The starting design is a 92-residue minibinder that sits along a strand of its target, a stress protein from Bacillota. None of these binders has been made or assayed; structures and binding effects alike are computed.

Target sequence: MVEHIVLFKLKPEATPEQKEELIRRLRGMAGKIEGIVHLSAGESFTQRHKGYTVGLVVRFVDRETLERYGRHPEHVPVKQYVDQVCEDVIAVDYEIRS

Starting binder: QSLFDDLFYFELWLDLWIADDNNNGKGGKRRFRITGTAKNDEEIVDKAAIILEAAIIANSGEDLSEDAIEELYEDAKPFLAKKVKEVKAAAS

Folding the sequences together gives this model.
């Protein structure tokens, strides 16, 4: 399995309502994209001094599914919203062995 | 050289030795792909340290103290600076 972790830094002008909408849209991808084992999104406290206040964790069955996720029709409008309200995004991918 | 004063995409590959409970208590080498945007190498290092800290916490079976989190962040930066320098040297 592959773990995909993303941290989002909102634009300075972003509202609390836009932050909640971002989290809602990230969570809304769950069950709509084949090969997602688990998806969790919410506020992050681990990045307190760097401004990355929203996190996403997605677990995929394999690396190929992660690649399809990046271009999936359900991911596209979510990415567009990210571009609208976020000034920065950081991601990490790694394999998980059971 | 200051070839790029603008943001650029970066991709950093790391091999880290991870001991965790999800591997039946055995240590395991894991390959990490870190991606983002940066203006320079110092930003690559800083952002890589941030996201690696998040990955370690996500794989931890235990709550980490504020001091442990800060130590992970500070310890990672010199290592990542060395890795970024090595990648650039290999590409030239």
């Amino acid at each position: 399995m592959v773990e995909h972790i993303v941290l989002f830094k909102l634009k300075p002008e972003a509202t609390p309502e836009q932050k909640e909408e971002l989290i809602r849209r990230l969570r809304g991808m769950a069950g709509k994209i084949e090969g997602i084992v688990h998806l969790s999104a919410g506020e992050s406290f681990t990045q307190r001094h760097k401004g990355y206040t929203v996190g996403l964790v997605v677990r995929f069955v394999d690396r190929e599914t992660l690649e399809r996720y990046g271009r999936h029709p359900e991911h596209v409008p979510v990415k567009q919203y990210v571009d609208q309200v976020c000034e920065d995004v950081i991601a990490v991918d790694y394999e998980i062995r059971s | 050289q200051s070839l790029f004063d603008d943001l650029f995409y970066f991709e950093l590959w790391l091999d880290l030795w991870i001991a965790d409970d999800n591997n039946n208590g055995k240590g395991g080498k894991r390959r990490f792909r870190i991606t983002g945007t940066a203006k320079n190498d110092e930003e690559i290092v800083d952002k890589a340290a941030i996201i690696l800290e998040a990955a370690i916490i996500a794989n931890s079976g235990e709550d980490l103290s504020e001091d442990a989190i800060e130590e992970l962040y500070e310890d990672a930066k010199p290592f990542l600076a060395k890795k970024v320098k090595e990648v650039k040297a290999a590409a030239s």

The binder's second strand pairs with the target's, with backbone hydrogen bonds from R33 and T35 to target D93 and A91, while F32 and I34 cover target V92. The first helix sets I51 into a hydrophobic patch of target I5, L7, I90, A91 and V92. Salt bridges surround this core: R33 to target E67 and D93, K47 to target D88, and E66 and E70, on the second helix, to target R48.

Residues belong to the binder unless marked as the target's. Each candidate is made from the baseline, the best design so far.

## Candidate 1

With R30K, F32M, K47M and E66R, predicted affinity decreases sharply. M47 still touches target D88 and I90 but cannot form the salt bridge, and R66 replaces the bridge to target R48 with a like charge. M32 keeps the phenylalanine's partners. The lost charge pairs are plausible causes, and the starting design remains the baseline.

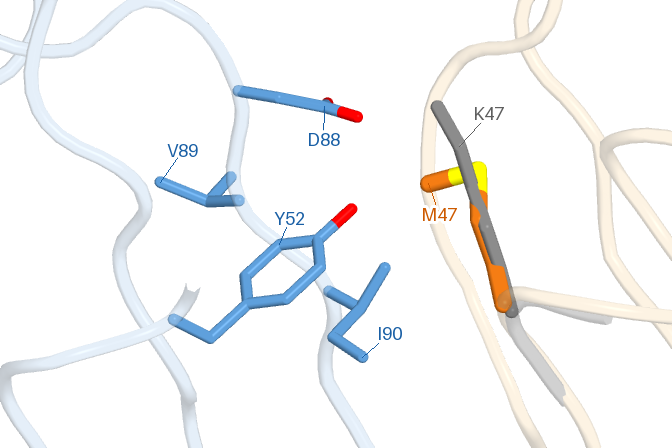
K47M, with the old side chain in gray, the new in orange, and target Y52, D88, V89 and I90 in blue. Each close-up shows one of several predicted models, with close polar atoms joined by dashes; the description keeps to bonds found in a majority of the models.

## Candidate 2

The combination of R33W, K47R and I51V is predicted to bind far worse. W33 preserves the backbone pairing but gives up the salt bridges to target E67 and D93. The shorter V51 no longer reaches target I5. Since R47 still bridges to target D88, the other substitutions seem likelier culprits.

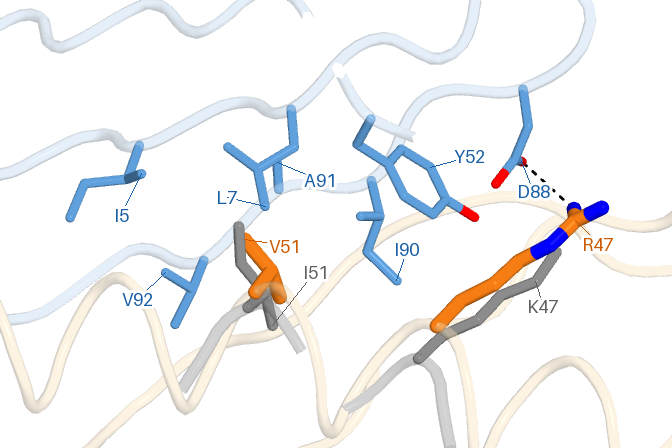
I51V and K47R beside target I5, L7, D88, I90 and V92.

## Candidate 3

I50L, E53Q, A58V and N59R, all on the first helix, bring a predicted gain. L50 adds target L7 and H49 to its contacts, and V58 settles against target I5, F45 and V57, where alanine only grazed the patch. R59 trades a hydrogen bond to target Y94 for a salt bridge to target E3, despite the target's own R59 nearby. Q53 makes little contact. Fuller packing and the new charge pair may both help; all four substitutions enter the baseline.

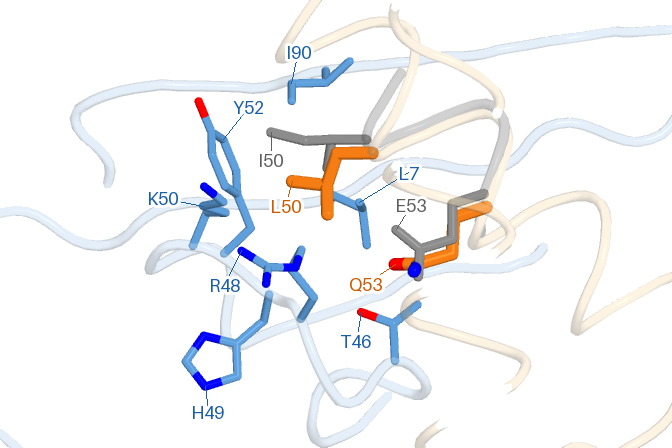
I50L and E53Q near target L7, T46, R48, H49, K50 and Y52.

## Candidate 4

R30K, R33Y, K47Y and L50K together are predicted to be very harmful. No reliable binding arrangement emerges, so any explanation rests on the old contacts. The tyrosines remove the charges that paired with target E67, D93 and D88, and K50 puts a charge where leucine met target L7.

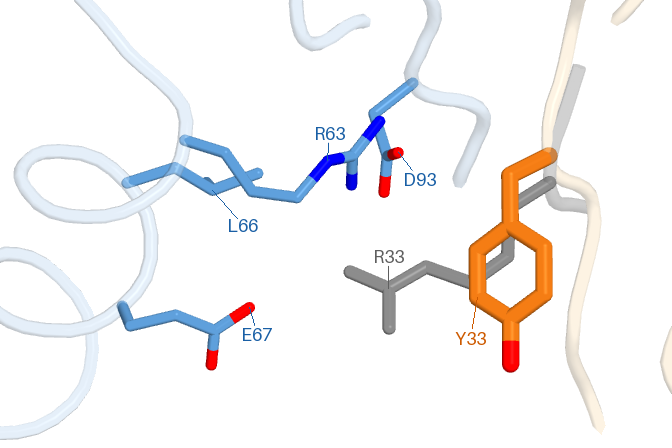
R33Y, laid onto the baseline's pose, with target R63, L66, E67 and D93.

## Candidate 5

The modelled interaction gets weaker with L50E, I57Y and R59Q. E50 loses the leucine's contacts with target L7, H49 and Y52, and Q59 lacks the salt bridge to target E3. Y57 reaches target F45, but any benefit appears too small to compensate.

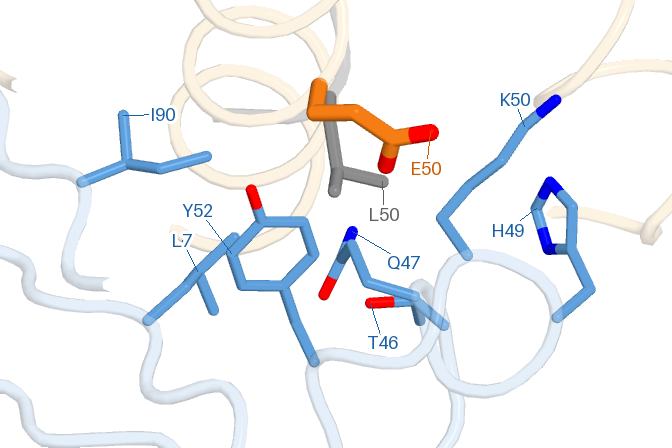
L50E among target L7, H49, K50, Y52 and I90.

## Candidate 6

R33Y, A54Q and E74F produce a large predicted loss. Like tryptophan before it, Y33 keeps the strand pairing without the salt bridges. Q54 touches target L7 instead of F45, bringing a polar group to a hydrophobic surface, and R59 loses its bridge to target E3. F74 stays clear of the interface.

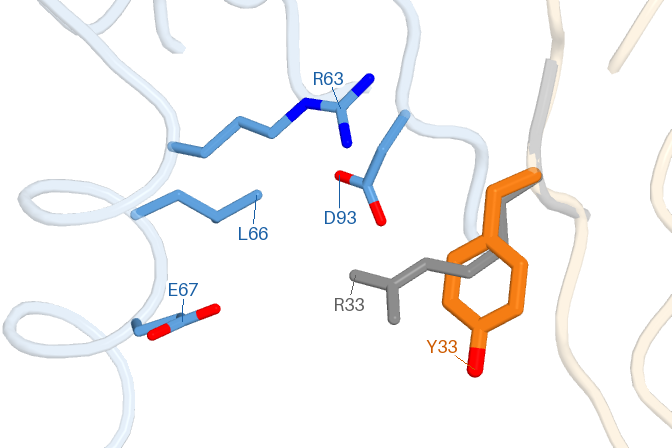
R33Y facing target R63, L66, E67 and D93.

## Candidate 7

A19K, N22D and G27L are predicted to be harmless, with no clear benefit. K19 and L27 have no lasting target contact. The loop residue D22 gains a hydrogen bond to the backbone of target R97, perhaps offset by packing lost at A54 and V58. The baseline is unchanged.

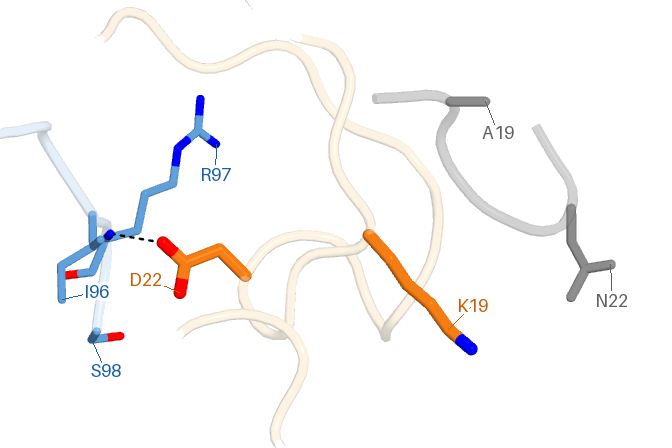
N22D and A19K, with the old binder laid onto the new pose, and target I96, R97 and S98.

## Candidate 8

Predicted affinity decreases with R30H, R31F and T37H, all on the second strand. Positions 30 and 31 only brush the target before and after. H37 loses threonine's hydrogen bond to target D88, suggesting that a small hydroxyl group suits this spot better than a ring. The bridge from R59 to target E3 also disappears.

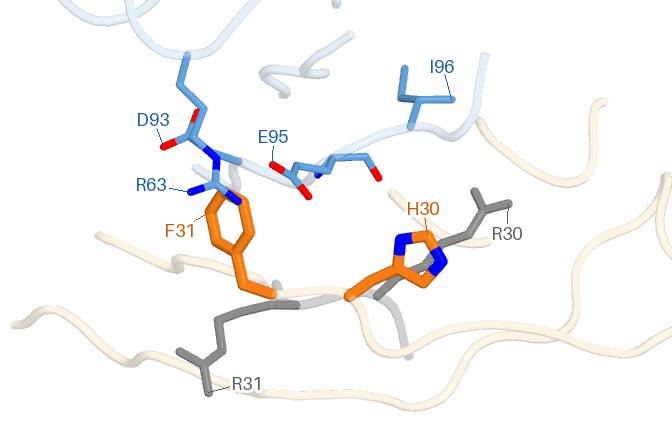
R31F and R30H near target R63, D93, E95 and I96.

## Candidate 9

A binder carrying R30Q, A55G and E66L is predicted to bind worse. Q30 gains contact with target Y94 and a hydrogen bond to the backbone of target E95, while position 66 shifts from target Q47 to F45. However, A54 and I57 lose their contacts with target F45 and T46, respectively. Glycine may loosen the helix that holds them.

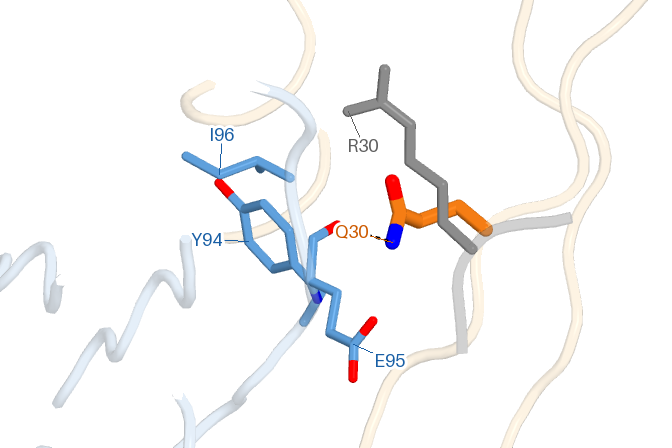
R30Q alongside target Y94, E95 and I96.

## Candidate 10

R31L, R33E and R59F give a predicted loss. E33 finds a salt bridge with target R63 but places its negative charge near target D93. F59 cannot pair with target E3 and scarcely meets target Y94, while L31 remains peripheral. The new bridge apparently fails to repay those lost, which include E70's to target R48.

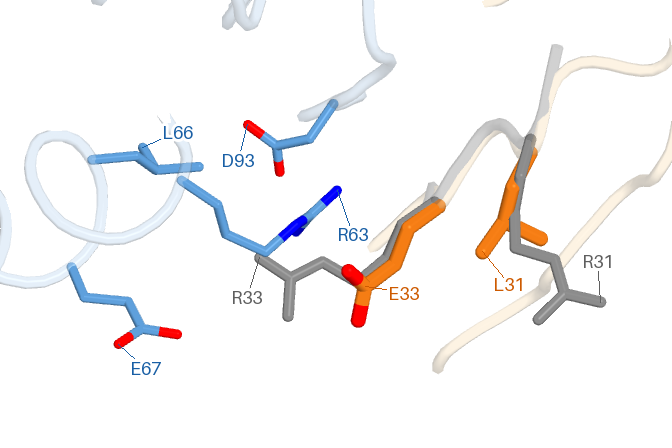
R33E and R31L with target R63, L66, E67 and D93.

## Candidate 11

With F32M, I34E, K47F and A55D, the modelled interaction gets much weaker. The binder cannot be placed with confidence. Positions 34 and 55 lie by target V92 in the baseline, so acids there would probably be costly to bury. F47 also removes the charge that paired with target D88.

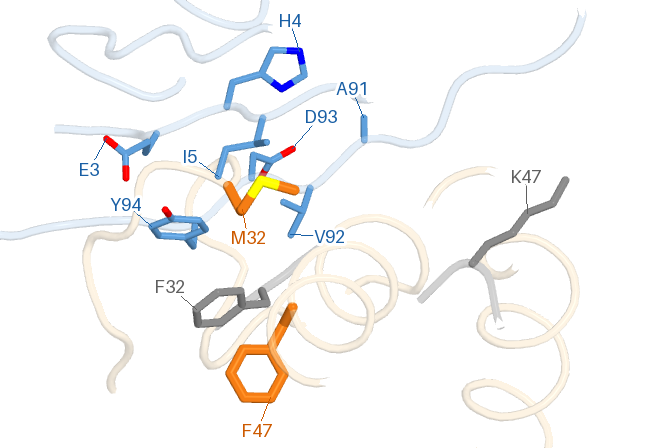
K47F and F32M, laid onto the baseline's pose, with target I5, A91, V92 and Y94.

## Candidate 12

I18V, Q53E and R59N are predicted to be harmful. V18 is off the interface, and the other two restore starting residues. N59 recovers its hydrogen bond to target Y94 but forfeits the bridge to target E3. As position 53 hardly engages the target, that trade is the likeliest explanation.

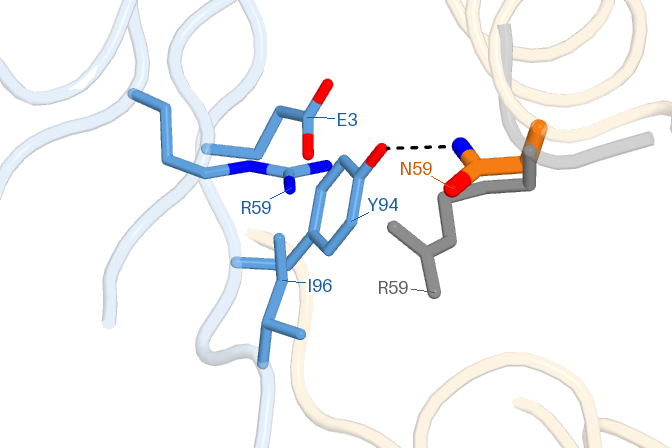
Binder R59N beside the target's E3, R59, Y94 and I96.

## Candidate 13

Predicted affinity decreases steeply after F32R, K47E, V58K and E70D. There is no dependable model of the complex. Judging from the baseline, R32 and K58 bring charges to hydrophobic sites around target V92 and I5, and E47 would repel target D88. D70 also shortens the reach toward target R48.

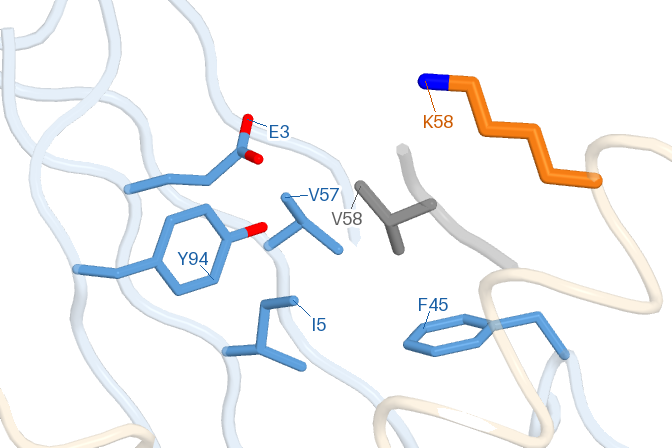
V58K, laid onto the baseline's pose, with target I5, F45 and V57.

## Candidate 14

F32R, I51R and E70V lead to a large predicted loss, with no trustworthy placement of the binder. I51 occupied the center of the hydrophobic patch, where a long, charged arginine is unlikely to fit. The candidate also gives up the ring against target V92 and Y94 and the acid paired with target R48.

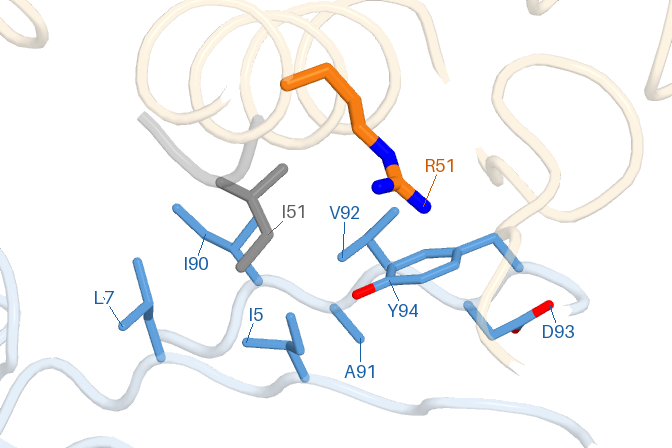
I51R, laid onto the baseline's pose, among target I5, L7, I90, A91 and V92.

## Candidate 15

The design with G27L, K29T and E66D is predicted to bind worse. Positions 27 and 29 make no stable target contact, and D66 touches target Q47 as glutamate did. The contacts do not explain this result.

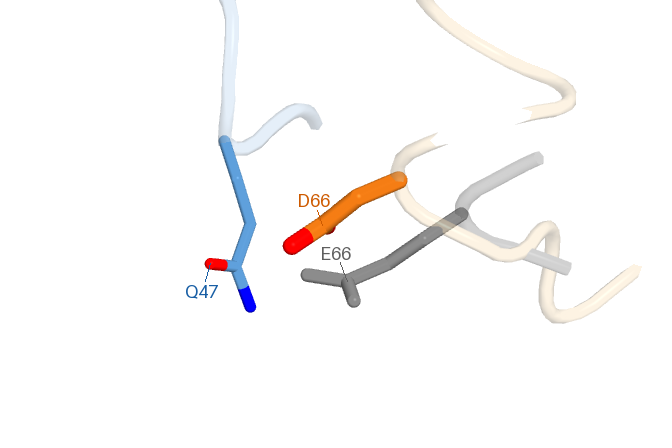
E66D next to target Q47.

## Candidate 16

Predicted affinity increases with D6K, D63I and I69L. On the second helix, L69 rests against target Q47, which isoleucine only skimmed, and nearby I57 gains contact with target F45. The loop residues K6 and I63 stay off the target, though replacing two acids makes the binder less negative. Packing or charge could be responsible, and all three substitutions join the baseline.

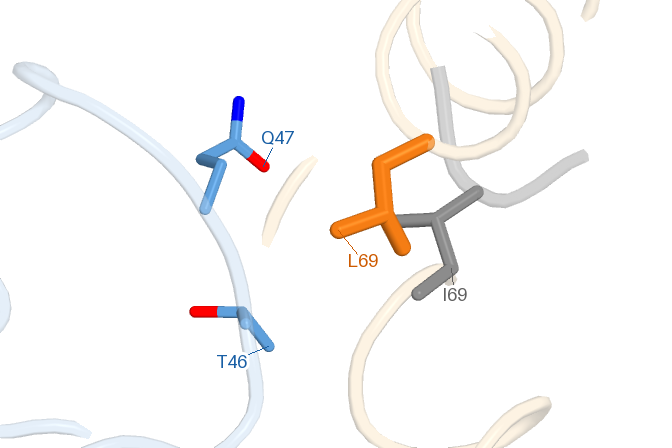
I69L beside target T46 and Q47.

## Candidate 17

R30A, K47L, L50V and Q53R make the modelled interaction far weaker. L47 touches target Y52 and I90 but has no bridge to target D88. The smaller V50 withdraws from target L7, K50 and Y52 and meets only target I90. A30 loses contact with target E95 and R97, while R53 stays marginal. These losses probably add up, and the baseline stands.

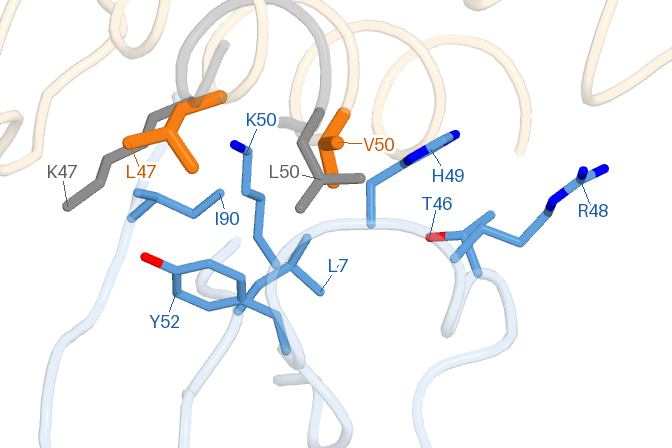
L50V and K47L with target L7, K50, Y52 and I90.

## What the predictions favor

The best design is candidate 16, predicted to bind far better than the start. It carries I50L, E53Q, A58V and N59R from candidate 3, plus D6K, D63I and I69L.

Its sequence: QSLFDKLFYFELWLDLWIADDNNNGKGGKRRFRITGTAKNDEEIVDKAALILQAAIIVRSGEILSEDALEELYEDAKPFLAKKVKEVKAAAS

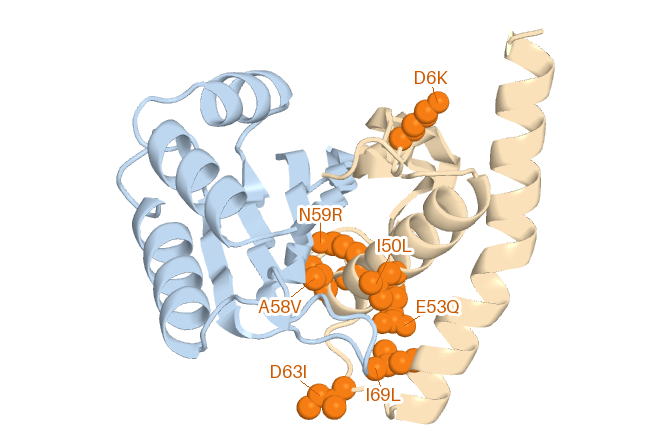
The whole final complex, with the target in pale blue, the binder in pale orange and side chains that differ from the start as orange spheres.

Because substitutions come in groups, preferences at single positions are inferences. The predictions favor a strand paired with target A91 and D93, with hydrophobic F32 and I34 over target V92. Beside it, they favor a helix whose aliphatic L50, I51 and V58, with a small A54, cover the surface around target I5, L7, F45 and I90. L69 extends the packing to target Q47.

Around that core, the favored side chains complement the target's charges: arginine at 33 for target D93, lysine at 47 and threonine at 37 for target D88, arginine at 59 for target E3, and glutamate at 70 for target R48. The predictions argue against putting charges into the hydrophobic core, shrinking positions 50 or 51, and neutralizing or reversing these charge pairs, even in exchange for new contacts at the edge.